# Designing a minibinder against hemolysin XhlA

The target was hemolysin XhlA, or the portion of it given here: MEKRVSKLEADIDGLKTDMAQVKMDIAVIKSNYVTKSEFHQEIGKIHQEISKQTKWIVAGMMSTAGMTLGLARWLF

The starting design was an 85-residue minibinder: SNLERLLTNSIKINEGQKRYDSLTKDIFAAAKEADALKAAGDKVSDKELKKAKAKLKKIFKQHMAVFNEAYDLNKESREIMKAMA

This is the structural model for those sequences.
């Protein structure tokens, strides 16, 4: 009787320790999620920069093609 | 890393934009010089006209090379962003 009660109390203490570890792991996950959110914001800024540069590339492609044709006509 | 490649490519593209714009001005200046030599007719030797045309071709080749590099870097960056999605 007494040994079975002691084992149950030990099992309960083990569960309390496991619950504390789970709570700590959840806190780490929450901290990492906030950091990941900040990372996504920085990626968004890079995406905007690449989009701006892509617009310049498209305009430059047209300009370079026009200059190539104009130069070919002019020189020859 | 991918982030470092994106940032490096962005810097190189922006520097390429500045050089492309400068070379564009150089092309127009060299073309204006060649036009002036053509307008002078017989007063200008064939040697001077050929030299002006060669200068224009050289600047134009540099102009195309700078643009092609920026184009390739932008394509690489777009592919990197796709792979990260």
């Amino acid at each position: 009787m007494e040994k079975r009660v002691s084992k149950l109390e030990a099992d309960i203490d083990g569960l309390k320790t496991d619950m504390a570890q789970v709570k700590m792991d959840i806190a780490v996950i929450k901290s990492n999620y906030v950091t990941k959110s900040e990372f996504h914001q920085e990626i968004g800024k890079i995406h905007q920069e690449i989009s701006k540069q892509t617009k310049w590339i498209v305009a430059g492609m047209m300009s370079t093609a026009g200059m190539t044709l104009g130069l070919a006509r002019w020189l020859f | 890393s991918n982030l470092e490649r994106l940032l490096t490519n962005s810097i190189k593209i922006n520097e390429g934009q500045k050089r492309y714009d400068s070379l564009t001005k150089d092309i127009f200046a060299a073309a204006k010089e060649a036009d002036a030599l053509k307008a002078a007719g017989d007063k200008v030797s064939d040697k001077e006209l050929k030299k002006a045309k060669a200068k224009l071709k050289k600047i134009f080749k540099q102009h195309m090379a700078v643009f092609n590099e920026a184009y390739d870097l932008n394509k690489e960056s777009r592919e990197i962003m796709k792979a990260m999605a």

The site was a long, helical stretch near the target's C-terminus. The binder laid two helices along it, from the target's I46 and I50, past polar Q53 and T54, over a largely hydrophobic middle around W56 and M67, to W74 and L75.

All structures and binding changes described here came from computation, and none was measured. Each round made substitutions in the binder and was compared with the baseline, the best design up to that point.

## The middle of the site and its flanks

In round 1, Y20S weakened predicted binding. The binder's tyrosine had rested against the target's W56 and hydrogen bonded to T64 and the backbone of G60. Serine only grazed W56, and the new contacts elsewhere apparently could not make up for the missing ring.

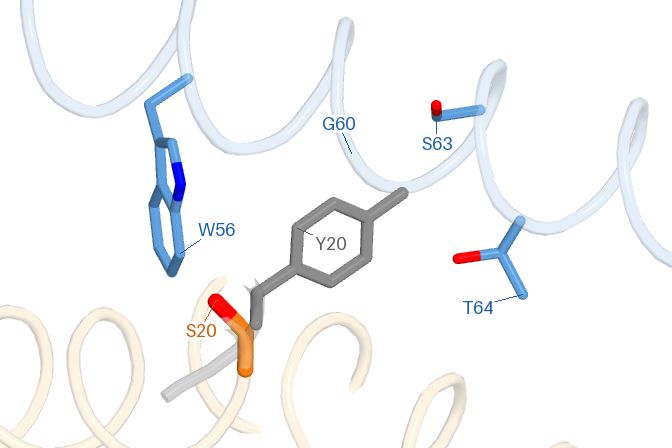
Y20S beside the target's W56, G60, S63 and T64, with the old side chain gray, the new one orange and the target's residues blue. In every panel, a dashed line is a polar contact in that particular model; the text follows the consensus of the predictions, so the two can differ.

In round 2, predicted affinity after S10A, K53M and R78E stood far below the baseline. The binder's S10 had hydrogen bonded to the target's Q53, while K53 had met target L75 and R78 had skimmed target I50 and T54. The variant could not be placed reliably, and no single substitution could be blamed.

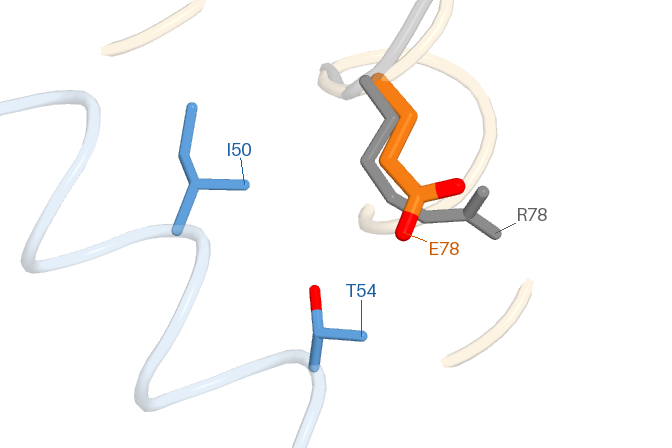
R78E near the target's I50 and T54, with the variant laid onto the earlier design's pose.

Round 3's Y20W, K53F and N74H variant was expected to bind less tightly. Tryptophan covered the target's W56, G60 and S63 but lacked tyrosine's hydrogen bonds. Phenylalanine kept the contact with target L75, and histidine still hydrogen bonded to target T54. These contacts did not single out a cause.

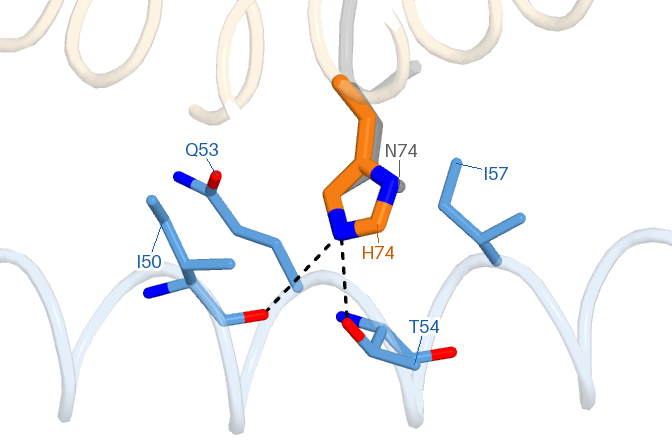
N74H among the target's I50, Q53, T54 and I57.

With K53L alone in round 4, the modelled binder held the target far less firmly. Lysine had lain against the target's L75, yet the leucine variant had no dependable binding arrangement. That contact did not explain the loss, and a strict need for charge seemed unlikely, since the variant with phenylalanine here had still docked.

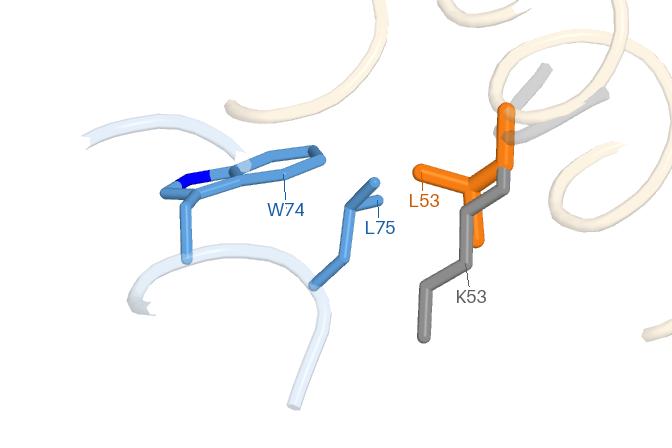
K53L near the target's W74 and L75.

For L7M, I13T and Q17M in round 5, predicted binding stayed about where it was, and the baseline was kept. The binder's M7 had less contact with the target's I46 than leucine had, T13 stayed against target Q53, and M17 reached both Q53 and W56. Small gains and losses may have cancelled.

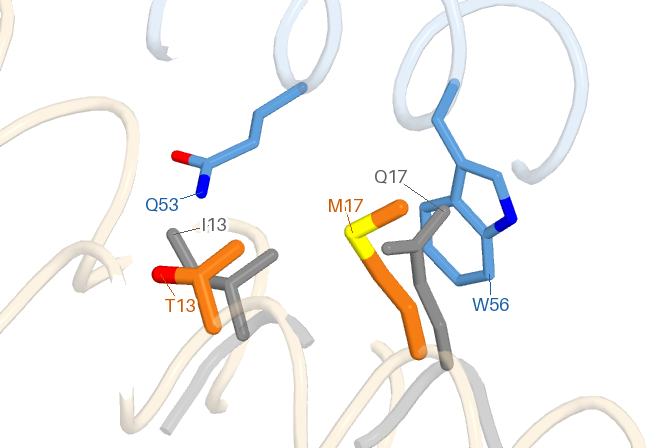
Q17M and I13T beside the target's Q53 and W56.

In round 6, computed affinity after A70I rose above the baseline. Alanine had touched only the target's W56, whereas isoleucine also reached I57, probably filling spare room on this hydrophobic patch. Elsewhere, the binder's D35 gained a salt bridge to the target's R73, while binder S10 lost its hydrogen bonds to target Q53. A70I was carried forward into the new baseline.

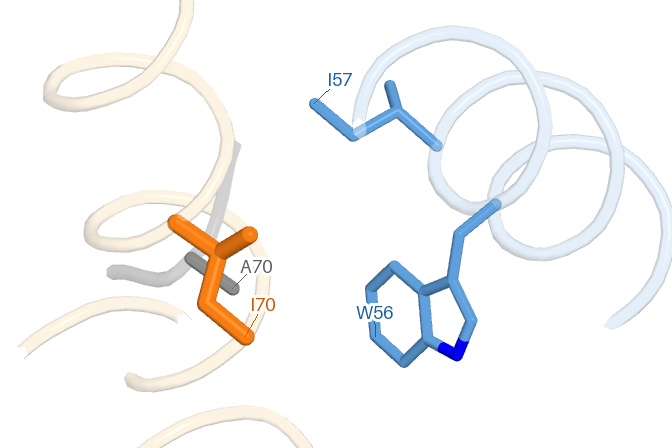
A70I against the target's W56 and I57.

The F67Q, S77M and M81N variant of round 7 was predicted to bind far less tightly. The binder's F67 had covered the target's W56, I57, G60 and M61, S77 had met target I50, and M81 had lain across target I46, H47 and I50. No credible complex emerged. Replacing hydrophobic side chains with amides was a plausible cause, though the effects were not separated.

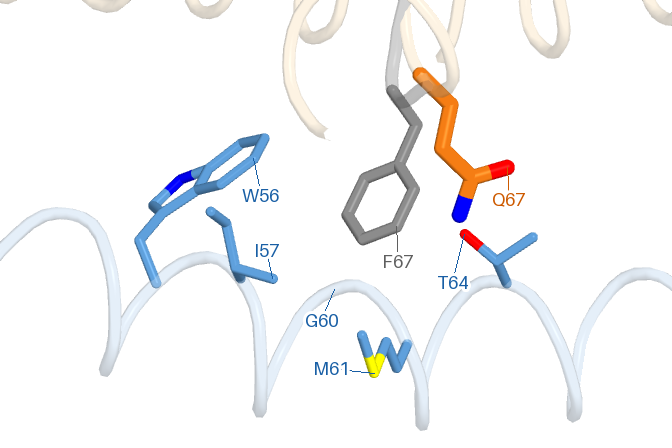
F67Q near the target's W56, I57, G60, M61 and T64, with the variant laid onto the earlier design's pose.

With Y20W, K38E and H63N in round 8, the binder held the target more firmly in the prediction. Tryptophan gave up the hydrogen bond to the target's T64 but lay against W56 and S63. Glutamate kept lysine's contact with target W74 and added a salt bridge to target R73, while asparagine had only slight contact with target M67, where histidine had sat closely.

Swapping a positive charge for a negative one near an arginine made chemical sense, but K38E was never tested alone, and Y20W had also appeared in round 3's weaker combination. The credit belonged to the set, and all three entered the baseline.

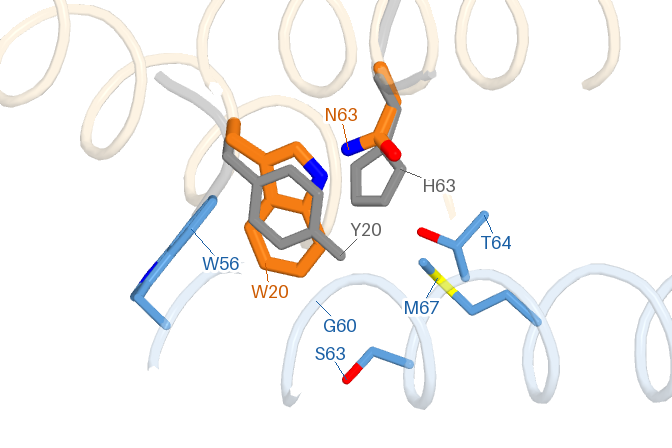
Y20W and H63N along the target's W56, G60, S63, T64 and M67.

When round 9 introduced L56Y, I70M and N74Y, predicted binding became far worse. The binder's Y56 kept leucine's contact with the target's W74, reached M67 and L71, and hydrogen bonded to the M67 backbone. However, M70 no longer reached target I57, and Y74 lost asparagine's hydrogen bonds to target Q53 and the I50 backbone, keeping the one to T54. The salt bridge from binder E38 also disappeared, suggesting that the larger rings may have shifted the fit.

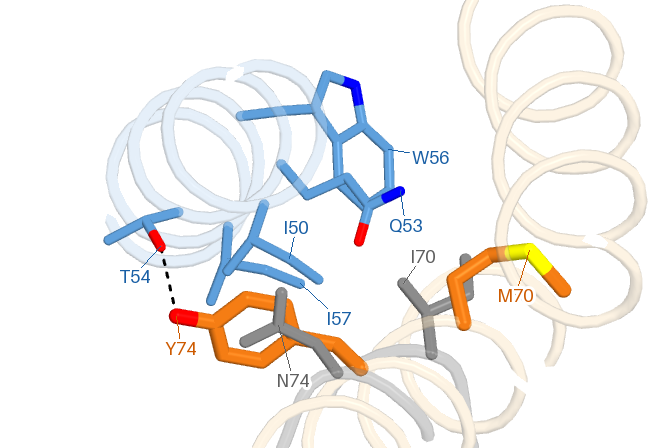
N74Y and I70M beside the target's I50, Q53, T54, W56 and I57.

## Toward the target's C-terminus

In round 10, modelled affinity after A34R fell far below the baseline. Like alanine, arginine touched the target's W74, and it added a hydrogen bond to that residue's backbone. The neighbouring binder residue D35, however, lost both its salt bridge to target R73 and its hydrogen bond to W74. A long, positive side chain probably disturbed an arrangement that alanine had left room for.

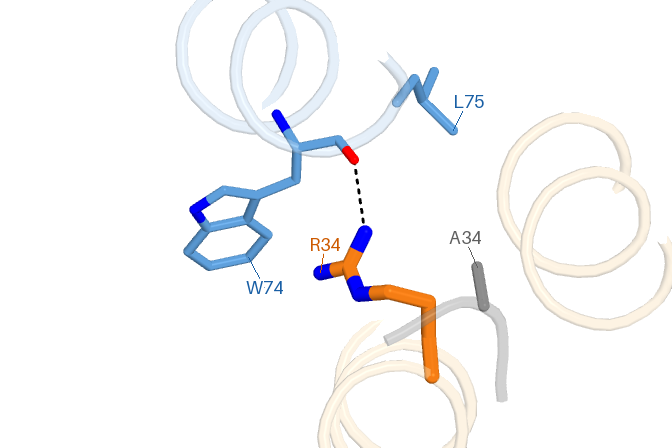
A34R beside the target's W74 and L75.

The F60V variant of round 11 was expected to bind less tightly. Phenylalanine had spanned the target's M67, T68 and L75, but valine reached only L75. Hydrophobic character alone was apparently insufficient without the ring's reach.

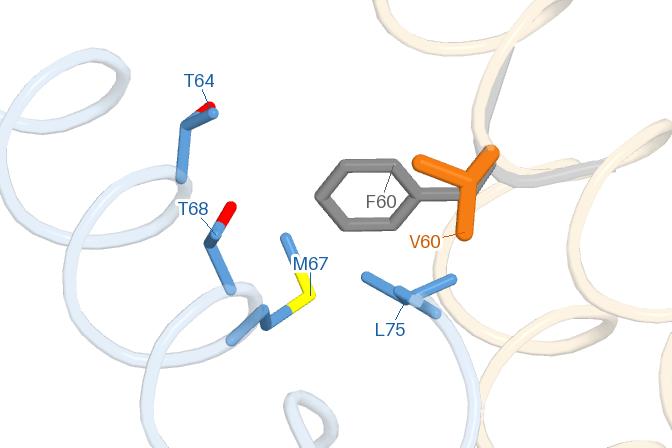
F60V facing the target's T64, M67, T68 and L75.

With K57E in round 12, the modelled binder held the target about as firmly, and the baseline remained. Lysine had rested on the target's L75, whereas glutamate only brushed W74 and L75, and the binder's L56 picked up target L71. Neither charge had a partner on the target, which may explain why reversal mattered little.

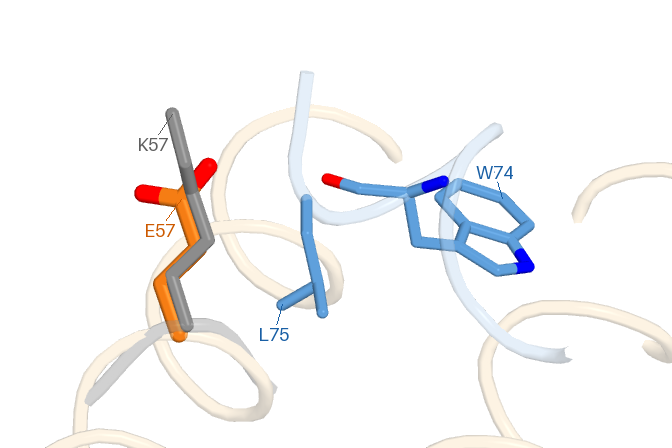
K57E near the target's W74 and L75.

## Around the target's Q53, W56 and M67

For E38P, F67H and N74V in round 13, predicted binding dropped sharply. The variant had no trustworthy docked structure. Proline removed the carboxylate that had paired with the target's R73 and could have distorted the binder's helix. Histidine brought polarity to the patch around target W56, and valine could not reproduce asparagine's side-chain hydrogen bonds near target Q53 and T54. Any of these could have contributed.

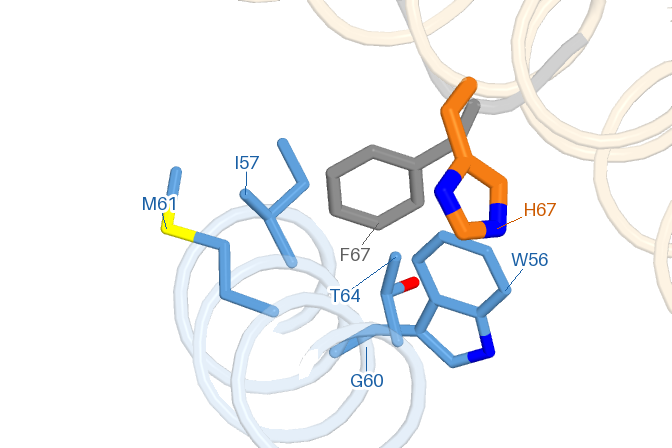
F67H near the target's W56, I57, G60, M61 and T64, with the variant laid onto the earlier design's pose.

In round 14, predicted affinity after Q17A stood below the baseline. Both side chains touched the target's W56, so the contact pattern offered little explanation. Alanine presumably covered less of the ring, which would fit the tolerance of the longer methionine in round 5.

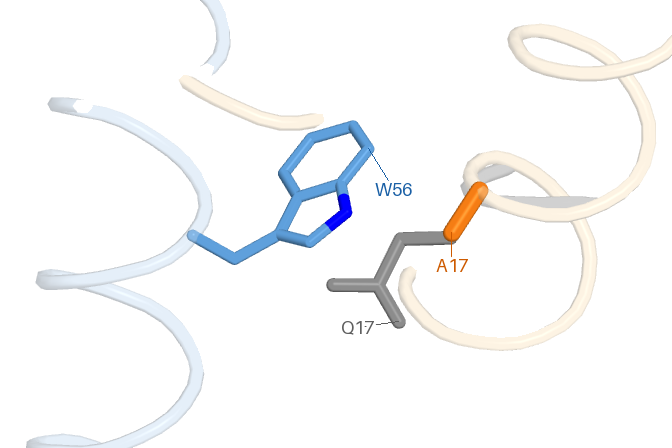
Q17A beside the target's W56.

The I13S variant of round 15 was predicted to bind far less tightly. Isoleucine had leaned against the target's Q53, and with serine the binder's placement became uncertain. Threonine had been tolerated within round 5's combination, so branching or bulk may have mattered more than the absence of a hydroxyl.

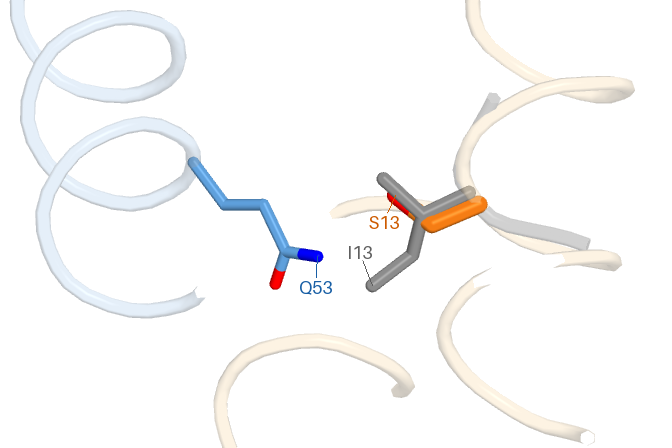
I13S near the target's Q53, with the variant laid onto the earlier design's pose.

With F67N in round 16, the binder's computed hold on the target was far weaker. Phenylalanine had sat closely over the target's W56, I57, G60 and M61, whereas asparagine left W56 and only skimmed the rest of the patch. A small amide probably suited this nonpolar surface poorly, consistent with the combinations containing glutamine or histidine here.

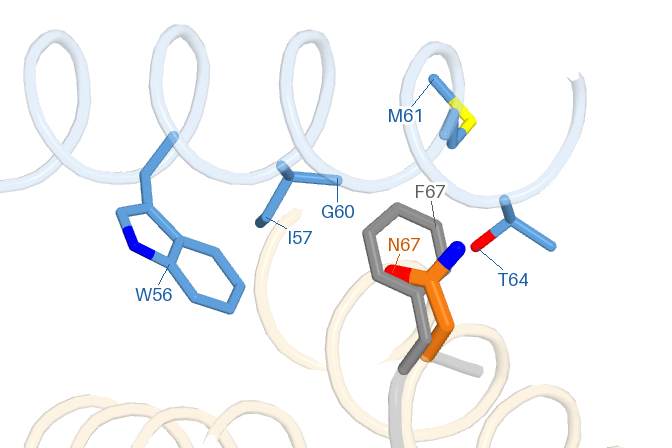
F67N facing the target's W56, I57, G60, M61 and T64.

For F67L in round 17, predicted binding was essentially unchanged, and phenylalanine stayed in the baseline. Leucine lost the target's I57 but still covered W56, G60 and M61. Set against the polar replacements, this suggested that the position needed hydrophobic bulk, which did not have to be aromatic.

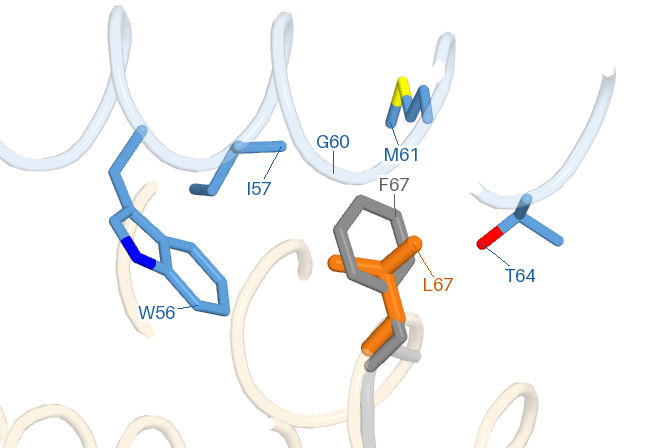
F67L facing the target's W56, I57, G60, M61 and T64.

In round 18, expected affinity after S10N stood about level with the baseline, so it was not adopted. Serine had by then been hydrogen bonding to the target's E49, and asparagine bonded to target Q53 instead. Trading one polar partner for another apparently made little difference.

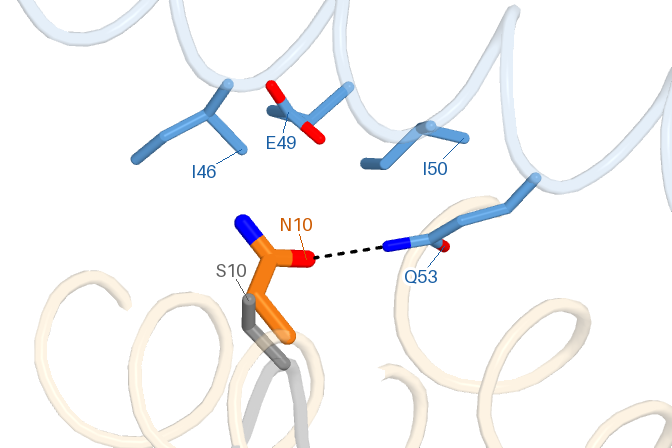
S10N near the target's I46, E49, I50 and Q53.

The F28M variant of round 19 was predicted to bind about as well, and it was not carried forward. Methionine replaced phenylalanine against the target's M67, which the binder's T24 now also touched. Either nonpolar side chain seemed adequate for this flexible partner.

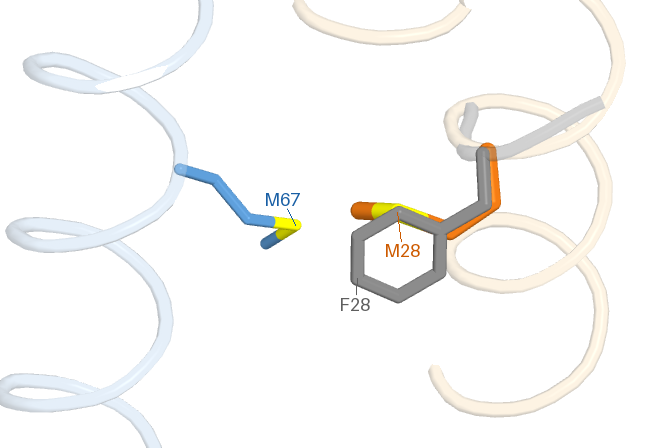
F28M against the target's M67.

## The interface as a whole

The best design was the round 8 baseline, carrying A70I together with Y20W, K38E and H63N. Its interface was predicted with confidence, and its computed binding was far better than that of the starting design.

Its sequence was: SNLERLLTNSIKINEGQKRWDSLTKDIFAAAKEADALEAAGDKVSDKELKKAKAKLKKIFKQNMAVFNEIYDLNKESREIMKAMA

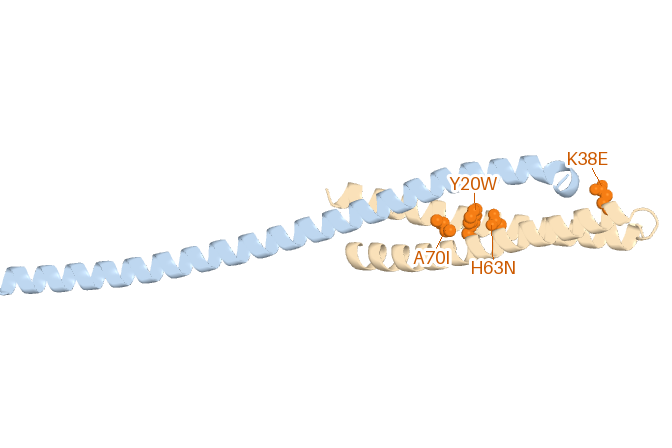
The final complex, with the target pale blue, the binder pale orange and the side chains that differ from the start as orange spheres.

The predictions favored close hydrophobic cover of the target's W56, I57, G60 and M61. In the binder, that meant phenylalanine or leucine at 67, isoleucine at 70, a large aromatic at 20 and a side chain longer than alanine at 17. Farther along, they favored the reach of binder F60 across target M67, T68 and L75, with phenylalanine or methionine at binder position 28.

At the target's R73 and W74, the favored arrangement was a small binder residue at 34 beside acidic D35 and E38, though E38 was supported only as part of a set. Near target Q53 and T54, the predictions favored a branched side chain at binder position 13. Binder N74 supplied hydrogen bonds there and seemed worth keeping, although its replacements were only tried in combinations. Binder positions 10 and 57 offered some freedom.

The changes to avoid, according to the predictions, were polar residues at binder position 67, sharp reductions in size at 13, 17, 20 or 60, arginine at 34 and, for reasons the contacts left unexplained, leucine at 53.